# Interface mutations in a minibinder against a Clonostachys thioredoxin domain

The target was a thioredoxin domain-containing protein from Clonostachys. Its site consisted mainly of two helical stretches and their adjoining loops.

Target sequence: MPVRNITSEDAFDNLLVENRVAVIEFYSSTSGSCRAIASVFAHCSDWEKFHAVSFFRVDAGELPQLSEHRGVTAMPTFQLYVGGDKVDEIKGSNQTALVGLIEAVL

Starting 72-residue minibinder: MEEINELTEEQREWQKISYRTMVREEDSDEEFLDFARENVVELIAPDDEEAAEELYEELRENLPEFIEEILA

Structure prediction before any mutation:
Amino acid sequence: MPVRNITSEDAFDNLLVENRVAVIEFYSSTSGSCRAIASVFAHCSDWEKFHAVSFFRVDAGELPQLSEHRGVTAMPTFQLYVGGDKVDEIKGSNQTALVGLIEAVL
Amino acid sequence: MEEINELTEEQREWQKISYRTMVREEDSDEEFLDFARENVVELIAPDDEEAAEELYEELRENLPEFIEEILA
């Protein structure tokens, strides 16, 4: 499934209601590390073993208050939500940690 | 670079994906090395600061060869 861009706080609230399992990347458009790991994130979104997971991105520069309220203190940050509740997160651009975060919900 | 052989087959695939992106975007050597610190150095030498610094300097000195090996 394609990664969906979230551009408003209302859309963020809707994704938590509409998706049982969601992983969300908070990113900075000016970071090379964010761009690099975003390609791996998109690869994960097309991976058959992750078919039950919905993948989203939030530009923290566009939604700084949302990002702050959700505890984003480093770029990138990946957060895992199950049933609308944050159950885990990682901060930084470690690809192995990202894949491990998603695998843990399966 | 022998350090790449310590990565799993899946980890090497992820490295290819991310490093292709950085090459396509023409990221600087500094950006490559920053990414490699989290994705190669921390994986291979997670608890040994001296080994981590030696590996980082080896990557810095041999960056073109490292990138070629990743993308091969």
């Amino acid at each position: 499934m394609p990664v969906r861009n979230i551009t408003s706080e209302d859309a963020f609230d809707n994704l938590l209601v509409e998706n049982r399992v969601a992983v969300i990347e908070f990113y900075s458009s000016t970071s090379g590390s964010c761009r690099a790991i975003a390609s791996v994130f998109a690869h994960c979104s097309d991976w058959e073993k992750f078919h039950a997971v919905s993948f989203f991105r939030v530009d923290a520069g566009e939604l700084p208050q949302l990002s702050e309220h959700r505890g984003v203190t480093a770029m990138p940050t990946f957060q895992l939500y199950v049933g609308g509740d944050k159950v885990d997160e990682i901060k930084g651009s470690n690809q192995t940690a990202l894949v491990g975060l998603i695998e843990a919900v399966l | 670079m022998e350090e790449i052989n310590e990565l799993t087959e899946e980890q090497r695939e992820w490295q290819k994906i991310s490093y292709r992106t950085m090459v396509r975007e023409e990221d600087s050597d500094e950006e490559f090395l920053d990414f490699a610190r989290e994705n190669v150095v921390e994986l291979i030498a997670p608890d040994d600061e001296e080994a981590a610094e030696e590996l980082y300097e080896e990557l810095r000195e041999n960056l073109p060869e490292f990138i070629e090996e990743i993308l091969a």

All structures and outcomes here were predicted computationally, and none was tested by experiment.

Initially, binder helix 2 lay across target Ala36, Ser39, Val40 and Gln95, while helix 3 met the segment from target Ser93 to Thr96. Each variant was made from, and compared with, the best design so far, called the incumbent.

## Binder positions around target Gln95

Asn39His replaced a helix 3 residue that rested against target Gln95 and hydrogen-bonded to the backbone of Ser93 and Gln95. The variant came out far behind in the prediction. No reliable pose emerged, possibly because the larger ring could not reproduce the amide's bonding geometry.

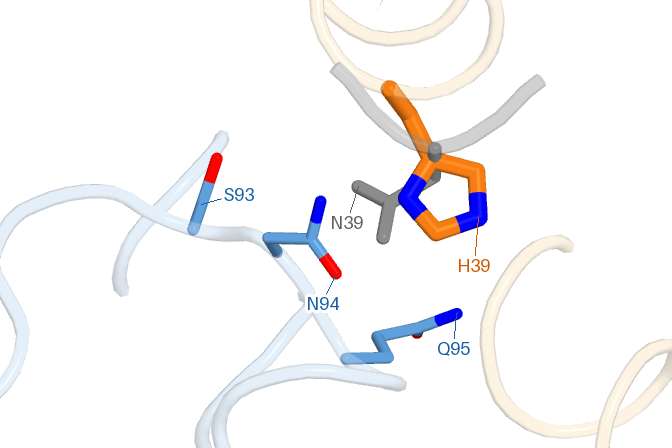
Asn39His laid onto the incumbent's pose, with the old side chain gray, the new one orange, and target Ser93, Asn94 and Gln95 blue. Only one of the repeated predictions is pictured each time, with dashes for its possible hydrogen bonds; the text follows the consensus of the predictions, so the two can differ.

Trp14Leu/Tyr19Phe altered helix 2, where Trp14 touched target Val40, Gln95, Thr96 and Val99 and Tyr19 had no consistent partner. This pair came out ahead and became the incumbent. Leu14 lay against target Trp47 and Gln95, with a backbone hydrogen bond to the latter. Binder Glu10 gained a salt bridge to target Lys49, while binder Gln11 lost its bond to Thr96. The smaller leucine may have let the helix settle differently, although neither mutation was tested alone.

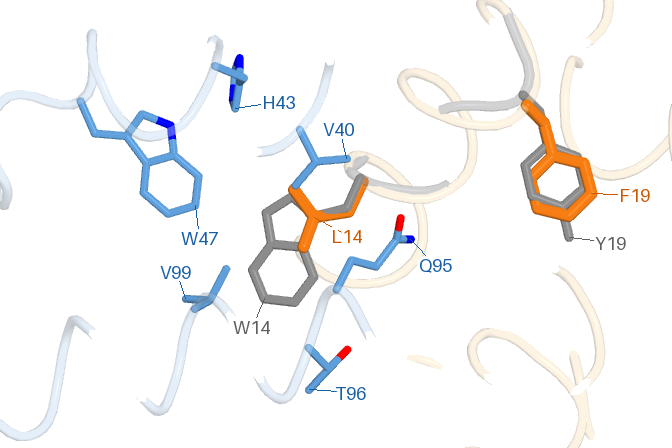
Trp14Leu/Tyr19Phe with target Val40, His43, Trp47, Gln95, Thr96 and Val99.

Gln15Leu changed a helix 2 residue that only grazed target Gln95. The prediction put it ahead, and it was carried forward. Leu15 made equally marginal contact, so the interface did not explain the gain; leucine's preference for helices may have contributed.

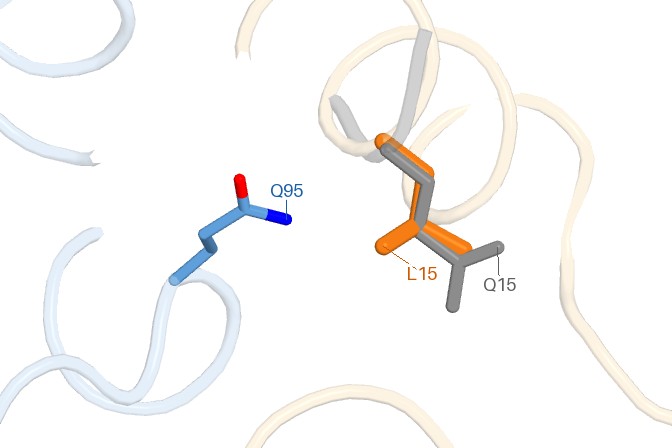
Gln15Leu beside target Gln95.

In Asp27Ser/Phe35Trp, the original loop aspartate formed a salt bridge with target Arg35, and the helix 3 phenylalanine covered target Ser33, Ala36, Ser93 and Gln95. The variant fell far behind. Ser27 had no lasting contact, and Trp35 traded the packing for a hydrogen bond to Gln95. Binder Glu25 picked up a bridge to Arg35, but binder Glu38 lost its bonds to Ser93. The indole may have been too bulky for this surface.

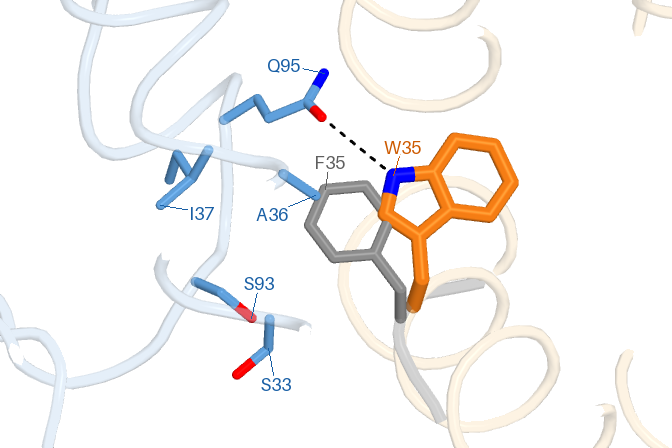
Phe35Trp among target Ser33, Ala36, Ile37, Ser93 and Gln95.

Leu14Trp/Leu15Ser exchanged two leucines, the first lying against target Trp47 and Gln95, the second brushing Gln95. It came out far behind in the prediction, with no dependable pose. Because the starting design had accommodated Trp14, bulk alone seemed an insufficient explanation, and serine may have weakened the helix.

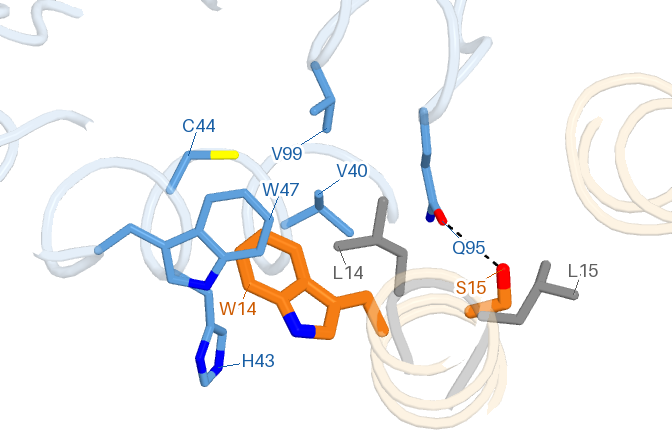
Leu14Trp/Leu15Ser with target Val40, His43, Cys44, Trp47, Gln95 and Val99.

## The surface from target Ala36 across to Thr96

Ser18Asp/Asn39Asp introduced two acids. Ser18, on helix 2, had touched target Ala36 and hydrogen-bonded to Gln95, while Asn39 had bonded to the target backbone. The pair trailed far behind the incumbent and could not be placed with confidence. Burying carboxylates without compensating positive charges was probably costly, though their separate effects remained unknown.

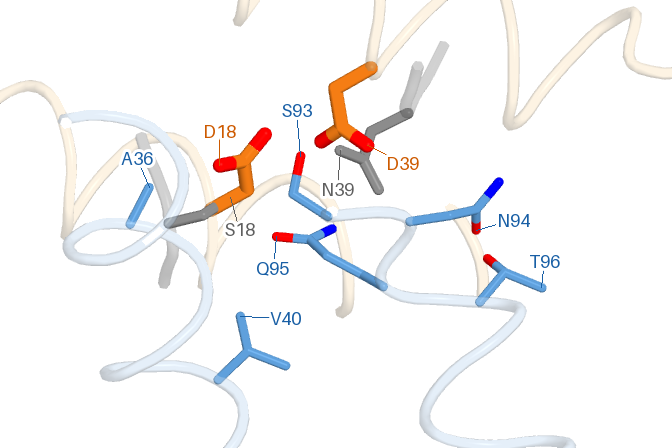
Ser18Asp/Asn39Asp laid onto the incumbent's pose, near target Ala36, Val40 and Ser93 through Thr96.

Glu10Asp/Phe35Trp shortened a helix 2 acid that touched target Trp47, paired with Lys49 and lay near Glu103, and enlarged the ring covering Ser33, Ala36, Ser93 and Gln95. The prediction placed it behind. Asp10 retained the packing and salt bridge, whereas Trp35 kept only Ser33, and binder Glu38 lost its bond to the Ser93 backbone. Despite new helix 2 contacts with target Val40 and His43, the pattern again suggested a poor fit for tryptophan.

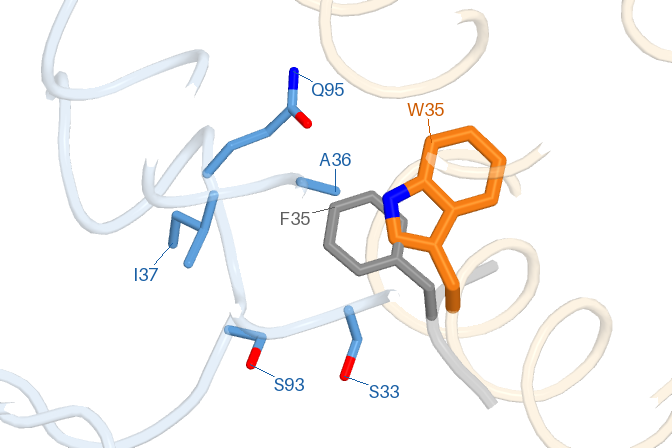
Phe35Trp against target Ser33, Ala36, Ile37, Ser93 and Gln95.

Asn39His was repeated on the current incumbent, whose asparagine still bonded to the backbone of target Ser93 and Gln95. Once more it came out far behind, without a reliable pose. The preference for asparagine apparently persisted through the helix 2 changes.

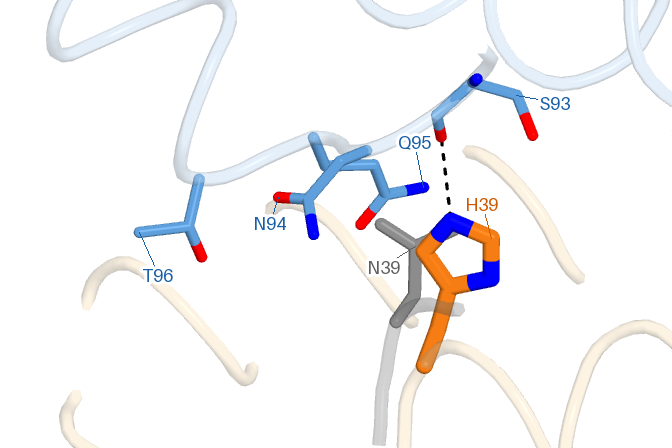
Asn39His beside target Ser93 through Thr96.

Ser18Gln/Thr21Ala changed two helix 2 residues that touched target Ala36 and hydrogen-bonded to Gln95 and Ser39, respectively. This variant landed far behind in the prediction. Gln18 bonded to the Ala36 backbone, Ala21 scarcely reached Ser39, and binder Phe35 lost contact with Ser33, Ala36 and Ser93. The longer glutamine may have displaced that ring, compounding the loss of the threonine hydroxyl.

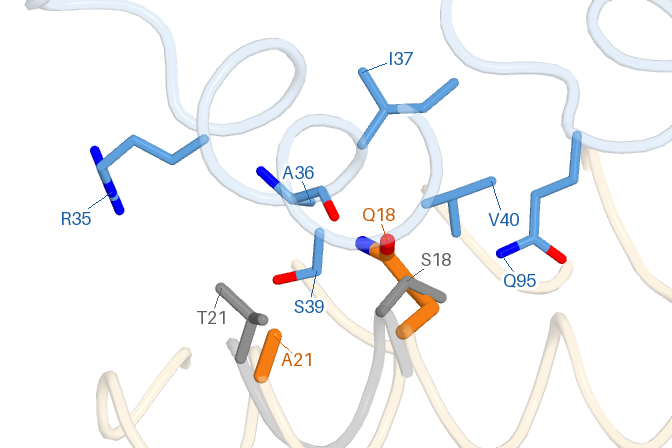
Ser18Gln/Thr21Ala with target Arg35, Ala36, Ile37, Ser39, Val40 and Gln95.

Leu43Phe enlarged a helix 3 residue resting on target Thr96. It came out about level, so leucine stayed. Phe43 only skimmed Thr96, while binder Thr21 gained contact with target Arg35; these small changes may have offset each other.

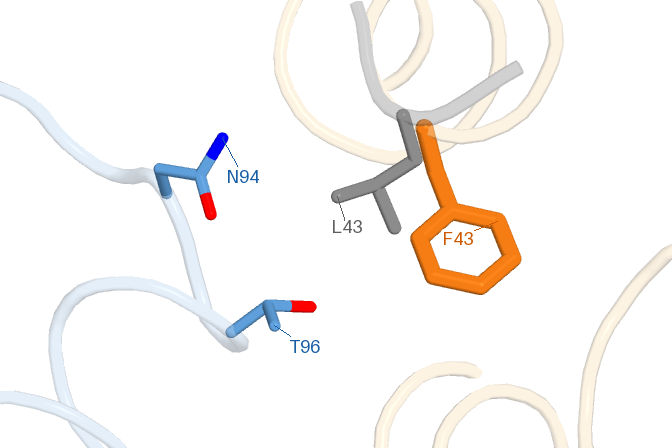
Leu43Phe near target Asn94 and Thr96.

Leu15Thr/Asn39Asp replaced the leucine grazing target Gln95 and the asparagine bonded to the Ser93 and Gln95 backbone. The prediction left it far behind, with no trustworthy pose. Aspartate resembles asparagine in shape but lacks its hydrogen-bond donor, a plausible cause, although threonine's weaker helix preference could also have mattered.

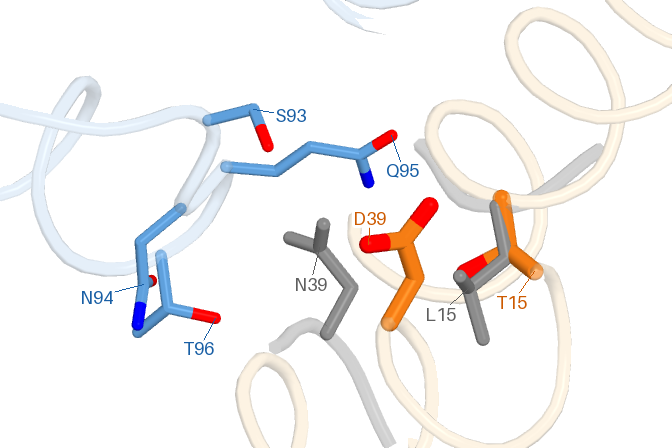
Leu15Thr/Asn39Asp with target Ser93 through Thr96.

Leu14Ala/Leu43His removed one leucine from target Trp47 and Gln95 and another from Thr96. It came out far behind the incumbent. Ala14 touched Val40 and Gln95 but no longer Trp47, and His43 found no stable partner. Reduced hydrophobic coverage at either position was a likely explanation.

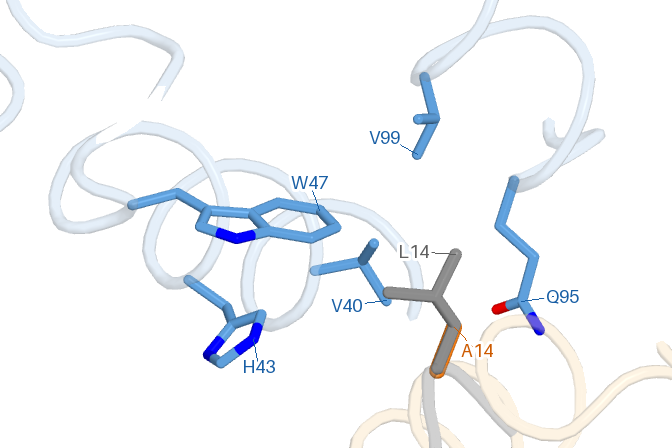
Leu14Ala with target Val40, His43, Trp47, Gln95 and Val99.

Ser18Ala/Ile67Val changed the serine that touched target Ala36 and bonded to Gln95, along with a helix 4 residue lacking target contacts. This variant came out ahead in the prediction and became the incumbent. Ala18 lightly touched Ala36, Val40 and Gln95. Binder Glu13 gained packing and a hydrogen bond with target His43, and binder Leu14 reached Val40, although binder Glu38 lost its bond to the Ser93 side chain. A small, helix-favoring alanine may have seated helix 2 better, but Val67's contribution was not separated.

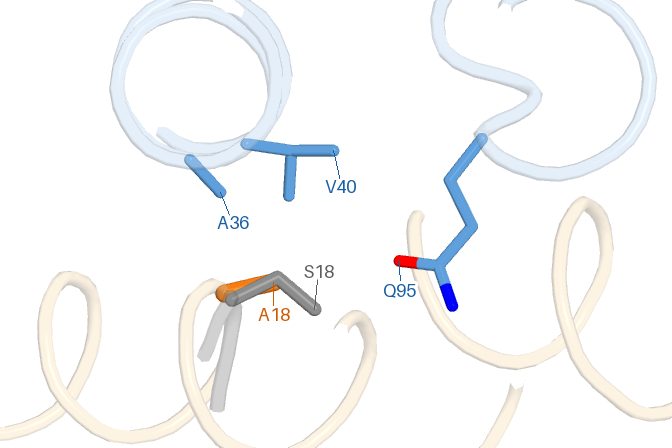
Ser18Ala facing target Ala36, Val40 and Gln95.

## The charged rim and the target's Ser93 loop

Glu6Arg reversed a charge on helix 1, at a position with no persistent target contact. It came out behind. Arg6 also had no partner, while packing was lost between binder Glu13 and target His43 and between binder Thr21 and target Ser39. No direct contact explained these distant effects.

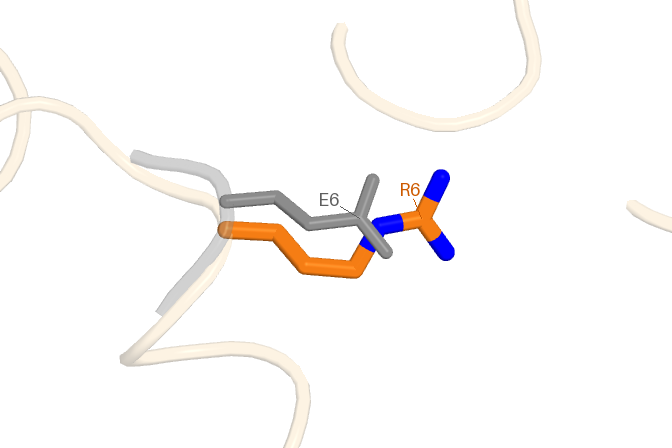
Glu6Arg, with no target residue near enough to be drawn.

Arg24Glu/Glu42Asp altered residues on helices 2 and 3 that brushed target Ser39 and Asn94, respectively. The prediction put the pair roughly even with the incumbent, which was retained. Neither replacement held a target contact, and binder Glu38 and Asn39 lost interactions with Asn94, suggesting that those contributed little.

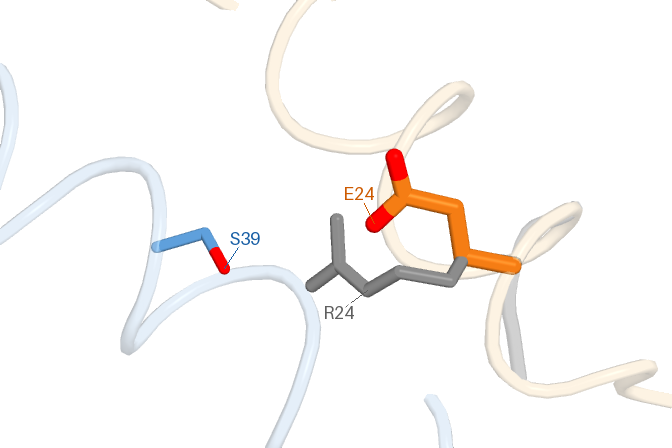
Arg24Glu near target Ser39.

Asn39Glu put a longer, charged side chain where asparagine touched target Asn94 and Gln95 and bonded to the Ser93 and Gln95 backbone. It came out far behind in the prediction. Glu39 bonded to Gln95 and Thr96 but not Ser93. Binder Phe35 gained target Ile37, while binder Glu13, Glu31 and Glu38 lost contacts with His43, Gly32 and Ser93, respectively. Together with the histidine and aspartate variants, this suggested a need for a compact amide that both donates and accepts hydrogen bonds.

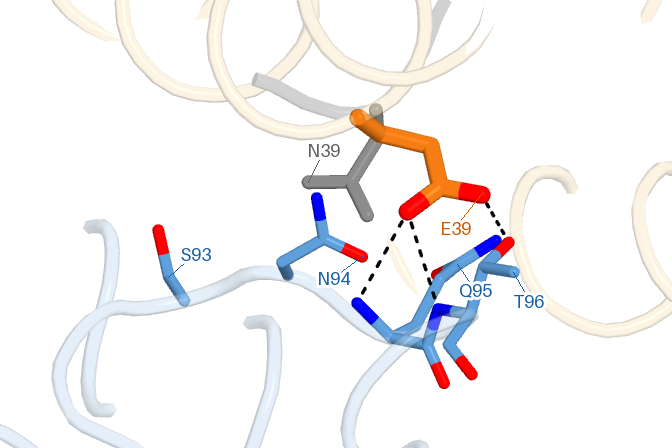
Asn39Glu beside target Ser93 through Thr96.

## The whole interface

The best design carried Trp14Leu/Gln15Leu/Ser18Ala/Tyr19Phe/Ile67Val. It came out far ahead of the start, with a confidently predicted interface.

Final sequence: MEEINELTEEQRELLKIAFRTMVREEDSDEEFLDFARENVVELIAPDDEEAAEELYEELRENLPEFVEEILA

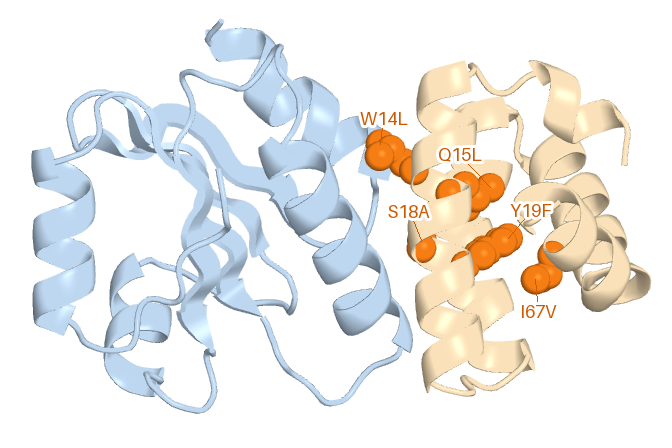
The final complex, with the target pale blue, the binder pale orange and side chains that differ from the start as orange spheres.

On binder helix 3, the predictions favored Asn39 against the backbone of target Ser93 and Gln95, the best-supported preference, and Phe35 over target Ser33, Ala36 and Ser93. On helix 2, they favored leucine at 14 against target Val40 and Trp47, leucine at 15, and a small, uncharged residue at 18. Binder Ile17, Thr21 and Glu38 supplied further packing or hydrogen bonds, and acids at 10 and 27 paired with target Lys49 and Arg35, though none of these was tested alone.

The predictions argued against histidine or acids at binder position 39 and arginine at 6. Less certainly, because the mutations came in pairs, they also disfavored tryptophan at 35, longer or charged residues at 18, and giving up hydrophobic side chains at 14, 15 and 43. Overall, they favored moderately sized nonpolar groups on the target's helical face and a neutral amide against its exposed backbone.